Q: The target is ubiquitinyl hydrolase 1 from a flowering plant, or possibly one domain of it.

Target sequence: MLCFLLLQFRALADQIFRNPDYHKHVRKAVVKQLKEFRKHYEGYVPMEYKVYLKKMKRSGEWGDHVTLQAAADRFAAKICLLTSFRDTCLVEIVPRDATPTRELWLSFWCEVHYNSLYAVEDLPTRKTKKKHWLF

Starting minibinder: QSEFERFEMAMMADAVLAFKRALRNGMSKDEATRRVSELFRAVKRYRRQGDLEGARRALRRFLEAVQ

Computed backbone of the complex, before any changes:
Amino acid sequence: MLCFLLLQFRALADQIFRNPDYHKHVRKAVVKQLKEFRKHYEGYVPMEYKVYLKKMKRSGEWGDHVTLQAAADRFAAKICLLTSFRDTCLVEIVPRDATPTRELWLSFWCEVHYNSLYAVEDLPTRKTKKKHWLF
Amino acid sequence: QSEFERFEMAMMADAVLAFKRALRNGMSKDEATRRVSELFRAVKRYRRQGDLEGARRALRRFLEAVQ
Repeated sequence: MLCFLLLQFRALADQIFRNPDYHKHVRKAVVKQLKEFRKHYEGYVPMEYKVYLKKMKRSGEWGDHVTLQAAADRFAAKICLLTSFRDTCLVEIVPRDATPTRELWLSFWCEVHYNSLYAVEDLPTRKTKKKHWLF
Repeated sequence: QSEFERFEMAMMADAVLAFKRALRNGMSKDEATRRVSELFRAVKRYRRQGDLEGARRALRRFLEAVQ
């Protein structure tokens, strides 16, 4: 079954290799994809691209929507994500240039903690980032 | 981790299995998606209220409605 509270790369490794301990291998493969095909991803990265690559190489760094797309592309896999983050729970991520050879199932549960965020001027800035909605 | 968080983890596993089963049994993707989305919305409401039993009822009703 899925590793949904773990870092994204452990969940991907569990689905791809049936072993979440392969997370470092998956991270390396994803970063290689991001480096080799920069033009495809850089428009979705909210910082200087080399800085993003260096950050994403670090063990323990959280994956994001860009790393999910890069994983789909690199492993020729369709990723089906059930998430509480959106009003419509299903997100399907397909490889850009390949027919999927397999289907991965992930889940992601966001804690609901934002009635007060609307009332406070603090920072629902994550919503601003979703102009390029990844899911 | 809190009792609600443990419930949510178990719920997510159940929801993935139920979603896949519903599709195998002929439920449309749109219908399965609507049912899981409604479950997630209900559980988020109950979480805000601290009402774990309400969330458990919502999951039970969902599982009963989806073969």

How does this design sit?

A: Every structure here, and every gain, loss or tie, is a computational estimate, not a measurement. The binder lays two helices against the target. Helix 1 meets the target's strand residues Leu82, Leu90, Trp105 and Ser107, and Trp109 in a loop. Helix 2 follows the target's loop from Ser84 to Cys89, also touches Trp109, and forms salt bridges with its Glu92 and Glu111.

Q: The first round changes binder Phe40, which rests against the target's Thr83, Ser84, Cys89 and Trp109, to Pro. What happens?

A: The replacement is predicted to be deleterious, and no reliable binding arrangement emerges. Proline probably disturbs helix 2 while removing a ring that spans neighboring target loops.

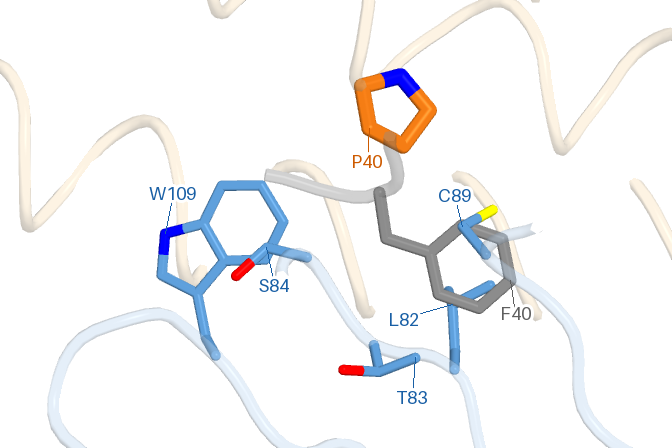
Phe40 to Pro near the target's Thr83, Ser84, Cys89 and Trp109, with the old side chain gray, the new one orange and target residues blue. Dashes in these pictures mark polar contacts in a single prediction; a bond that most other predictions lack is treated as absent in the text.

Q: Binder Glu8 lies against the target's Trp109 and hydrogen-bonds to it. What about Glu8 to Tyr?

A: It outperforms in silico and becomes the incumbent. Tyr8 still touches Trp109, without the hydrogen bond, and the target's Ser84 trades contact with binder Phe40 for closer packing with Lys44. An uncharged ring plausibly suits the tryptophan, and the nearby Glu111, better than an acid does.

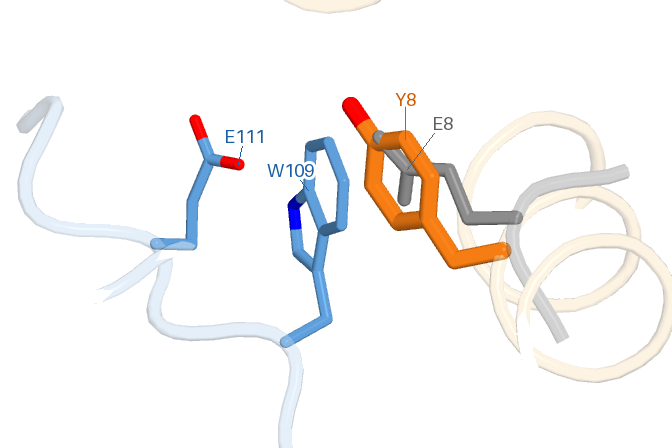
Glu8 to Tyr beside the target's Trp109 and Glu111.

Q: Next come Met9 to Tyr, Thr33 to Met, Phe40 to Asp and Lys44 to Ser. On the target, Met9 touches Phe4, Thr33 grazes Thr88 to Leu90, Phe40 meets Thr83, Cys89 and Trp109, and Lys44 contacts Trp109 and bonds to the Ser84 backbone.

A: The calculation strongly disfavors the set and cannot place the binder with confidence. Burying an acid at position 40 is a plausible cause, but the replacements cannot be judged separately.

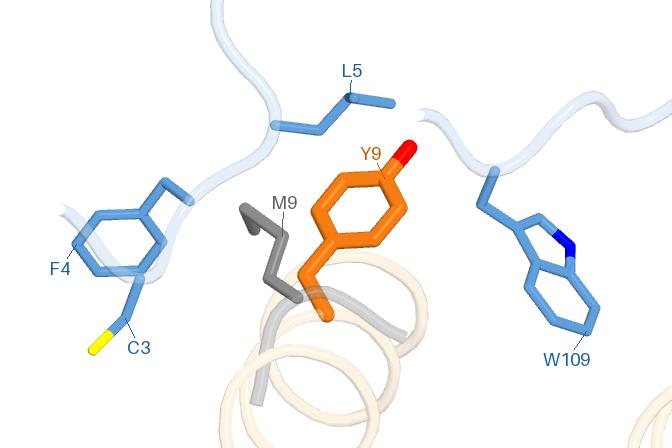
Met9 to Tyr, overlaid on the earlier pose, near the target's Cys3, Phe4, Leu5 and Trp109.

Q: Binder Ala15 only brushes the target's Leu82. How does Ala15 to Asn fare?

A: It is expected to hurt badly. Asn15 also just brushes Leu82, while binder Val16 loses that residue and Phe19 loses the target's Leu90. A larger, polar group may keep helix 1 from settling onto this hydrophobic patch.

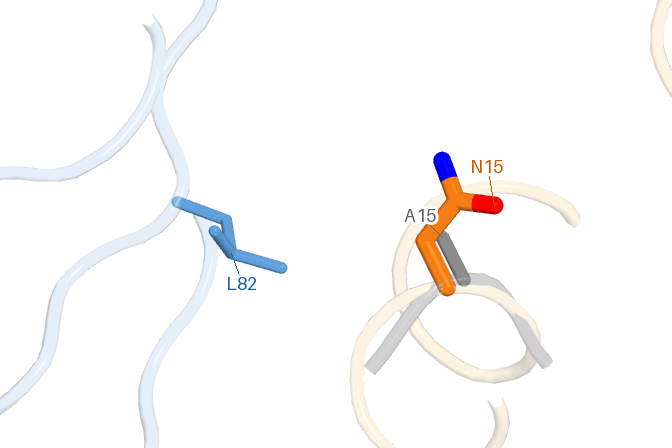
Ala15 to Asn beside the target's Leu82.

Q: What of Tyr8 to Glu, Met9 to Glu, Asp30 to Glu and Thr33 to Ile? Tyr8 touches the target's Trp109 and Met9 its Phe4, Asp30 has no stable partner, and Thr33 skims its Thr88 to Leu90.

A: The combination underperforms in silico. The binder shifts, with Glu8 regaining the Trp109 hydrogen bond, Glu9 meeting the target's Met1, and Ile33 its Cys89 and Leu90. Binder Phe40 recovers Ser84, but Lys29 leaves Leu90. Undoing the earlier gain at position 8 may explain part of the decline.

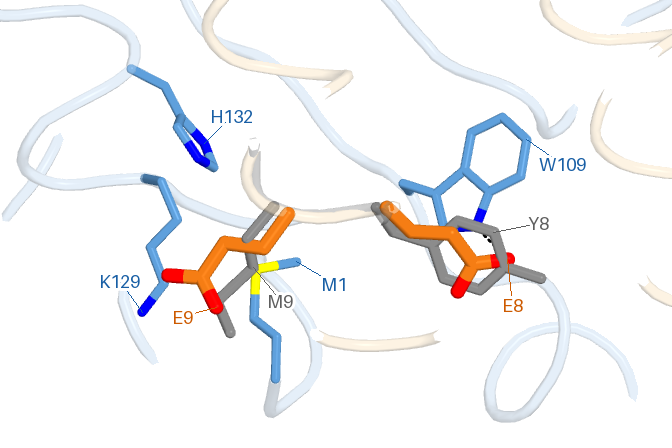
Tyr8 to Glu and Met9 to Glu, with the old binder overlaid on the new pose, near the target's Met1, Trp109, Lys129 and His132.

Q: Now Val16 to Ile and Ala32 to Ile. Val16 sits on the target's Leu82 and Trp105, while Ala32 makes no lasting contact.

A: The pair is predicted to be beneficial and gives the new incumbent. Ile16 keeps the same partners, perhaps filling the space between them better. Ile32 stays off the target, and this round cannot divide the credit.

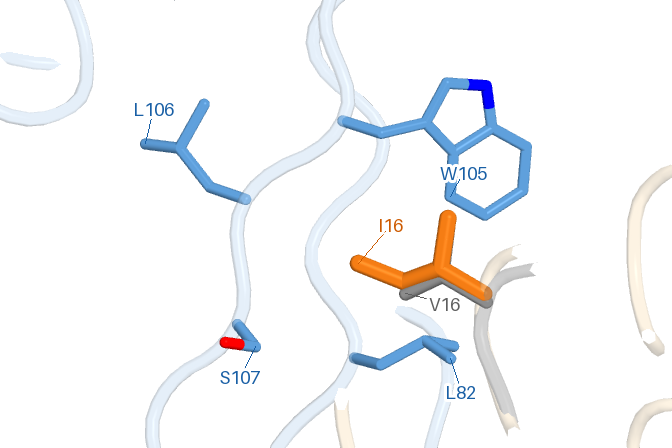
Val16 to Ile, with the old binder overlaid on the new pose, among the target's Leu82, Trp105, Leu106 and Ser107.

Q: And Glu5 to Asp, Phe19 to Met, Thr33 to Val and Phe40 to Tyr? Glu5 and Thr33 have little or no target contact. Phe19 covers the target's Leu82, Leu90 and Trp105, and Phe40 its Thr83, Cys89 and Trp109.

A: Together they are predicted to be very harmful, leaving no trustworthy pose. Altering both interface phenylalanines may spoil the fit, though no single replacement can be blamed.

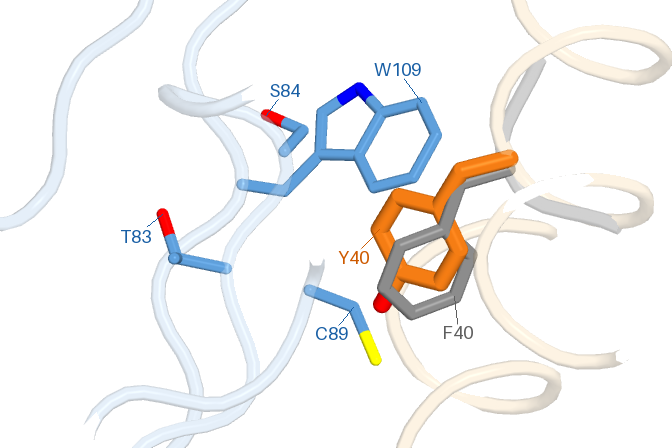
Phe40 to Tyr, overlaid on the earlier pose, near the target's Thr83, Ser84, Cys89 and Trp109.

Q: Binder Met9, Asp30, Leu39 and Leu59 have no steady hold on the target in the incumbent. What follows from Met9 to Glu, Asp30 to Glu, Leu39 to Val and Leu59 to Phe?

A: This set is favored by the calculation, and all four are carried forward. None of the new residues engages the target steadily, so contacts do not explain the gain. Both glutamates also appeared in an earlier, disfavored set, which shows how little a group's result says about each member.

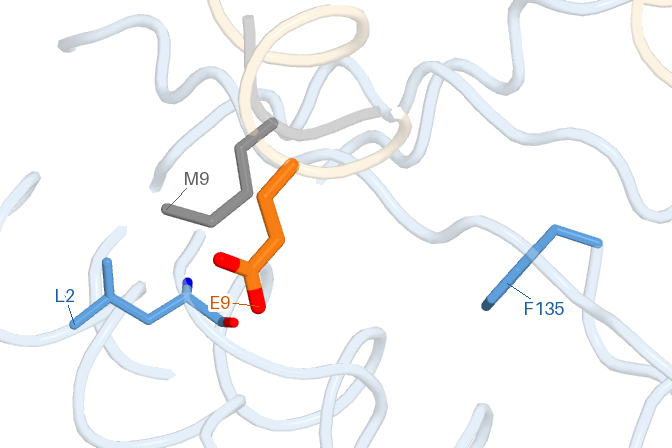
Met9 to Glu with the target's Leu2 and Phe135.

Q: Binder Met11 leans on the target's Trp109. What does Met11 to Val do?

A: It underperforms by a wide margin in silico. Val11 loses Trp109. Binder Ile16 and Phe40 pick up the target's Ser107 and Ser84, respectively, while Lys29 packs less against its Glu92 and Lys44 against its Ser84. Valine is probably too short to reach the ring, and it is also less suited to a helix.

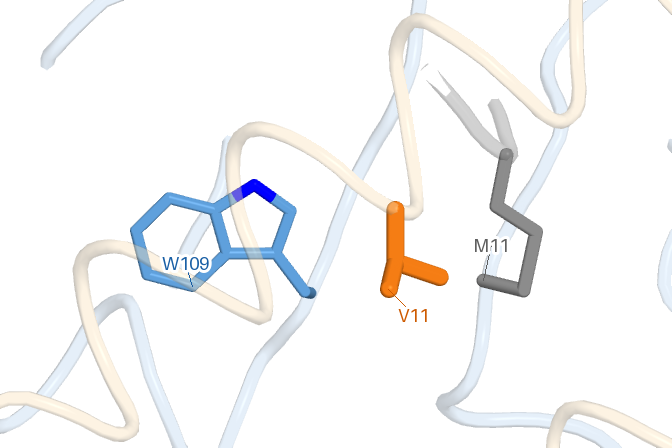
Met11 to Val near the target's Trp109.

Q: Binder Tyr8 now touches the target's Trp109 and Glu111, hydrogen-bonding to the latter. What about Tyr8 to Leu?

A: That is predicted to be neutral, and the incumbent keeps Tyr8. Leu8 retains only Trp109, while binder Ile16 gains the target's Ser107. This suggests that nonpolar cover for the tryptophan matters more than aromaticity or the hydrogen bond.

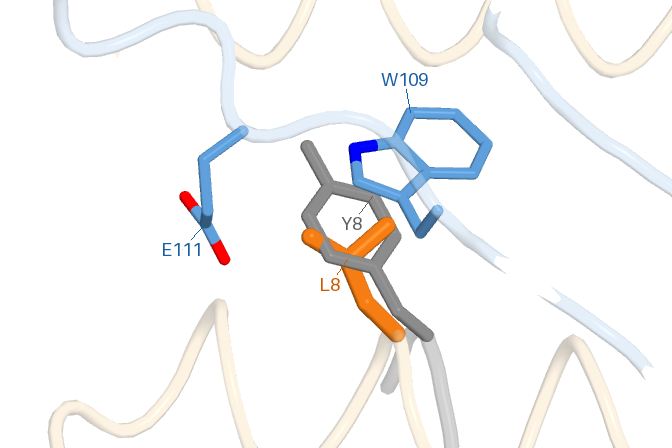
Tyr8 to Leu beside the target's Trp109 and Glu111.

Q: Consider Phe19 to Tyr with Lys20 to Asp. Both old residues lie against the target's Trp105, and Phe19 also meets its Leu82.

A: These are expected to hurt severely, and the pose becomes uncertain. The added hydroxyl may fit poorly on the hydrophobic patch, or aspartate may fail to cover Trp105 as the long lysine chain does.

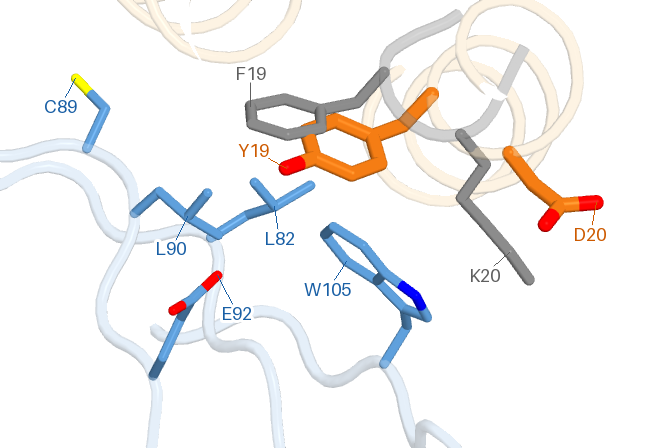
Phe19 to Tyr and Lys20 to Asp near the target's Leu82, Cys89, Leu90, Glu92 and Trp105.

Q: What about Phe19 to Glu alone, at that same contact with the target's Leu82 and Trp105?

A: It is predicted to be strongly deleterious, with no dependable docking. A charge likely cannot substitute for a ring on this nonpolar surface.

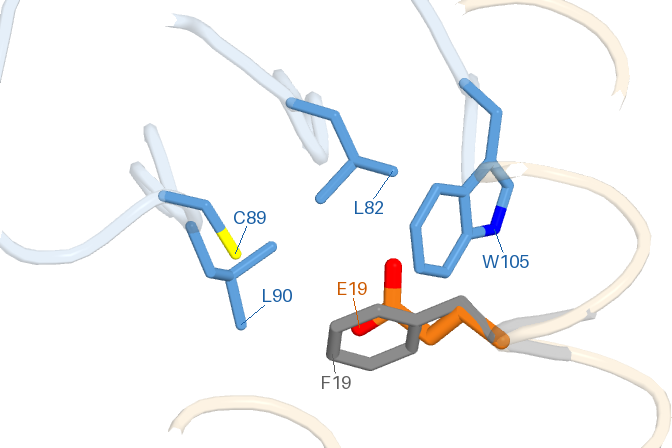
Phe19 to Glu, overlaid on the earlier pose, near the target's Leu82, Cys89, Leu90 and Trp105.

Q: Next are Tyr8 to His, Ala15 to Ser, Lys20 to Gly and Arg47 to Ala. On the target, Tyr8 meets Trp109 and Glu111, Ala15 grazes Leu82, Lys20 touches Trp105, and Arg47 forms a salt bridge with Glu111.

A: The group is heavily disfavored by the calculation, which finds no convincing complex. Lost tryptophan cover, the missing salt bridge and a helix-loosening glycine could all contribute.

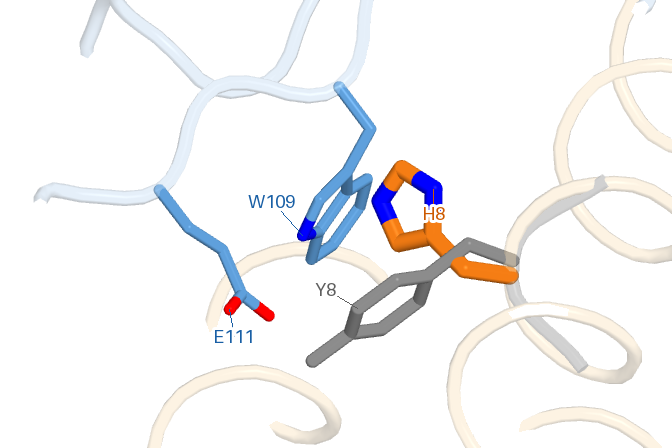
Tyr8 to His, overlaid on the earlier pose, beside the target's Trp109 and Glu111.

Q: Binder Ile32 has no regular contact with the target. What comes of Ile32 to Ala?

A: This reversal is predicted to be harmful, although Ala32 stays off the target too. Isoleucine therefore seems to contribute in its own right, perhaps by supporting the binder's fold.

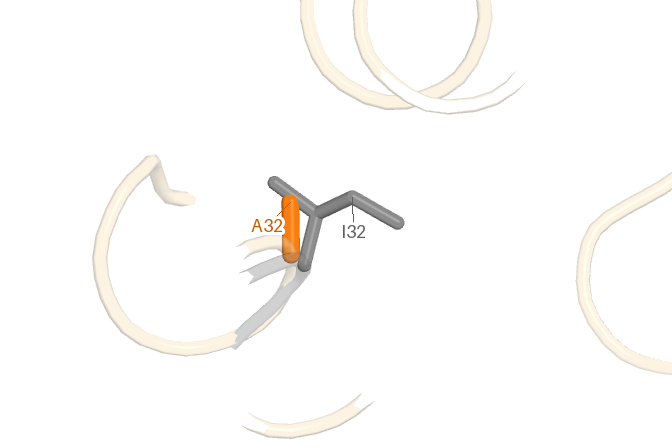
Ile32 to Ala, with the old binder overlaid on the new pose and no target residue close enough to draw.

Q: How about Phe40 to Thr and Arg47 to Lys? Phe40 contacts the target's Thr83, Cys89 and Trp109, and Arg47 pairs with its Glu111.

A: The variant greatly underperforms in silico and has no well-defined pose. Lysine keeps the positive charge, so losing the large ring is the likelier cause, though that is not isolated.

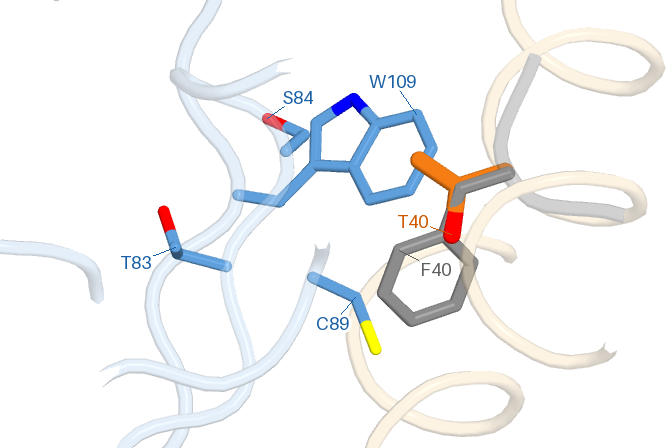
Phe40 to Thr, overlaid on the earlier pose, near the target's Thr83, Ser84, Cys89 and Trp109.

Q: Then Tyr8 to Phe, Met12 to Ile, Ser37 to Glu and Phe40 to Ile. Tyr8, Met12 and Phe40 all touch the target's Trp109, Met12 also reaches its Leu82 and Ser107, and Ser37 hydrogen-bonds to its Cys89 backbone.

A: The set is expected to hurt greatly, and the binder's placement is unresolved. Branched isoleucines may fit poorly around Trp109, and glutamate may be too long for serine's spot. Since leucine is tolerated at position 8, Phe8 is a less likely culprit.

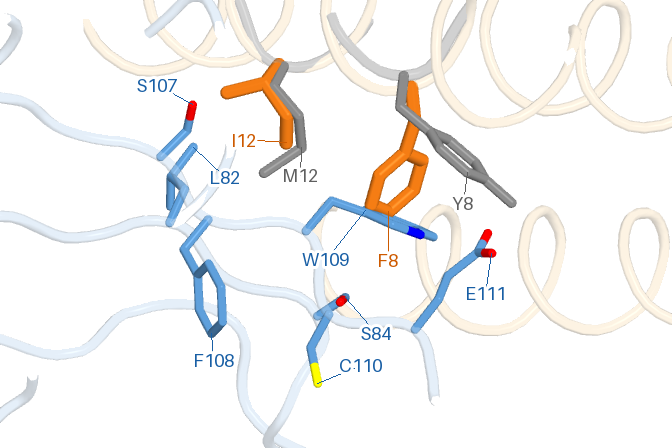
Met12 to Ile and Tyr8 to Phe, overlaid on the earlier pose, near the target's Leu82, Ser107, Trp109 and Glu111.

Q: Binder Ile16 nestles against the target's Leu82, Trp105 and Leu106. What does Ile16 to Ala do?

A: It is predicted to be highly deleterious. Ala16 merely grazes Leu82, probably leaving a gap where the larger side chain sat.

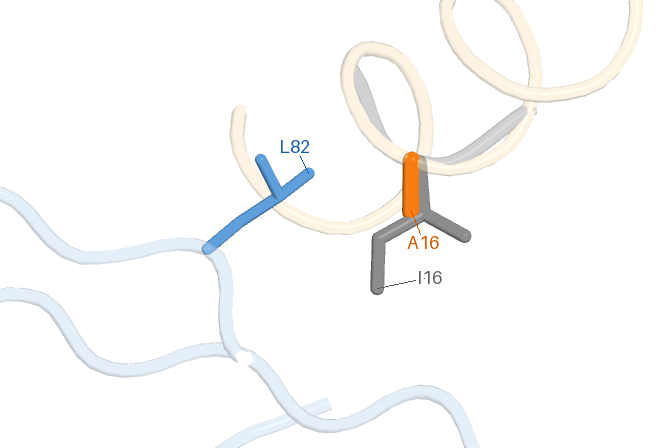
Ile16 to Ala, with the old binder overlaid on the new pose, beside the target's Leu82.

Q: Which design is best overall?

A: The incumbent, which far outperforms the start in silico and has a confidently predicted interface. It carries Glu8 to Tyr, Met9 to Glu, Val16 to Ile, Asp30 to Glu, Ala32 to Ile, Leu39 to Val and Leu59 to Phe.

Final sequence: QSEFERFYEAMMADAILAFKRALRNGMSKEEITRRVSEVFRAVKRYRRQGDLEGARRAFRRFLEAVQ

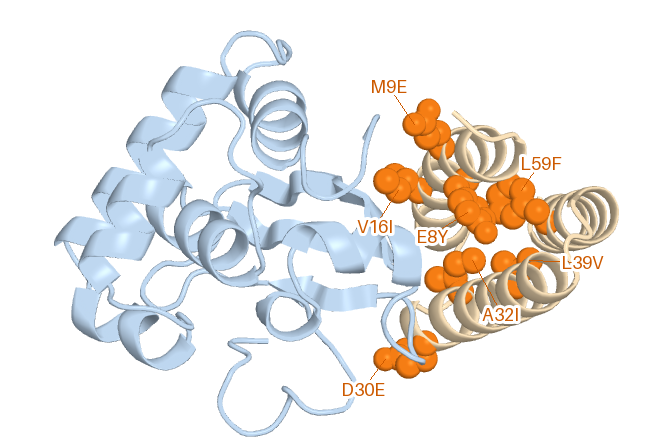
The whole final complex, with the target pale blue, the binder pale orange and side chains that differ from the start as orange spheres.

Q: What does this target want from a binder?

A: The predictions favor hydrophobic cover of two patches. Around the target's Trp109, they favor Tyr or Leu at binder position 8, the long Met11 and the ring of Phe40, accompanied by Met12 and Val43. Over its Leu82 and Trp105, they favor a bulky aliphatic residue at 16, Phe at 19 and a small Ala at 15, with Lys20 alongside. Away from the interface, they prefer Ile to Ala at 32.

The best model also keeps hydrogen bonds from binder Ser37, Arg41 and Lys44 to the target's loop backbone, and salt bridges from Lys29 to its Glu92 and Arg47 to its Glu111, though none is tested alone. The predictions argue against acids at 8 or 19, shorter side chains at 11 or 16, asparagine at 15, and replacing Phe40, since every variant lacking it is disfavored.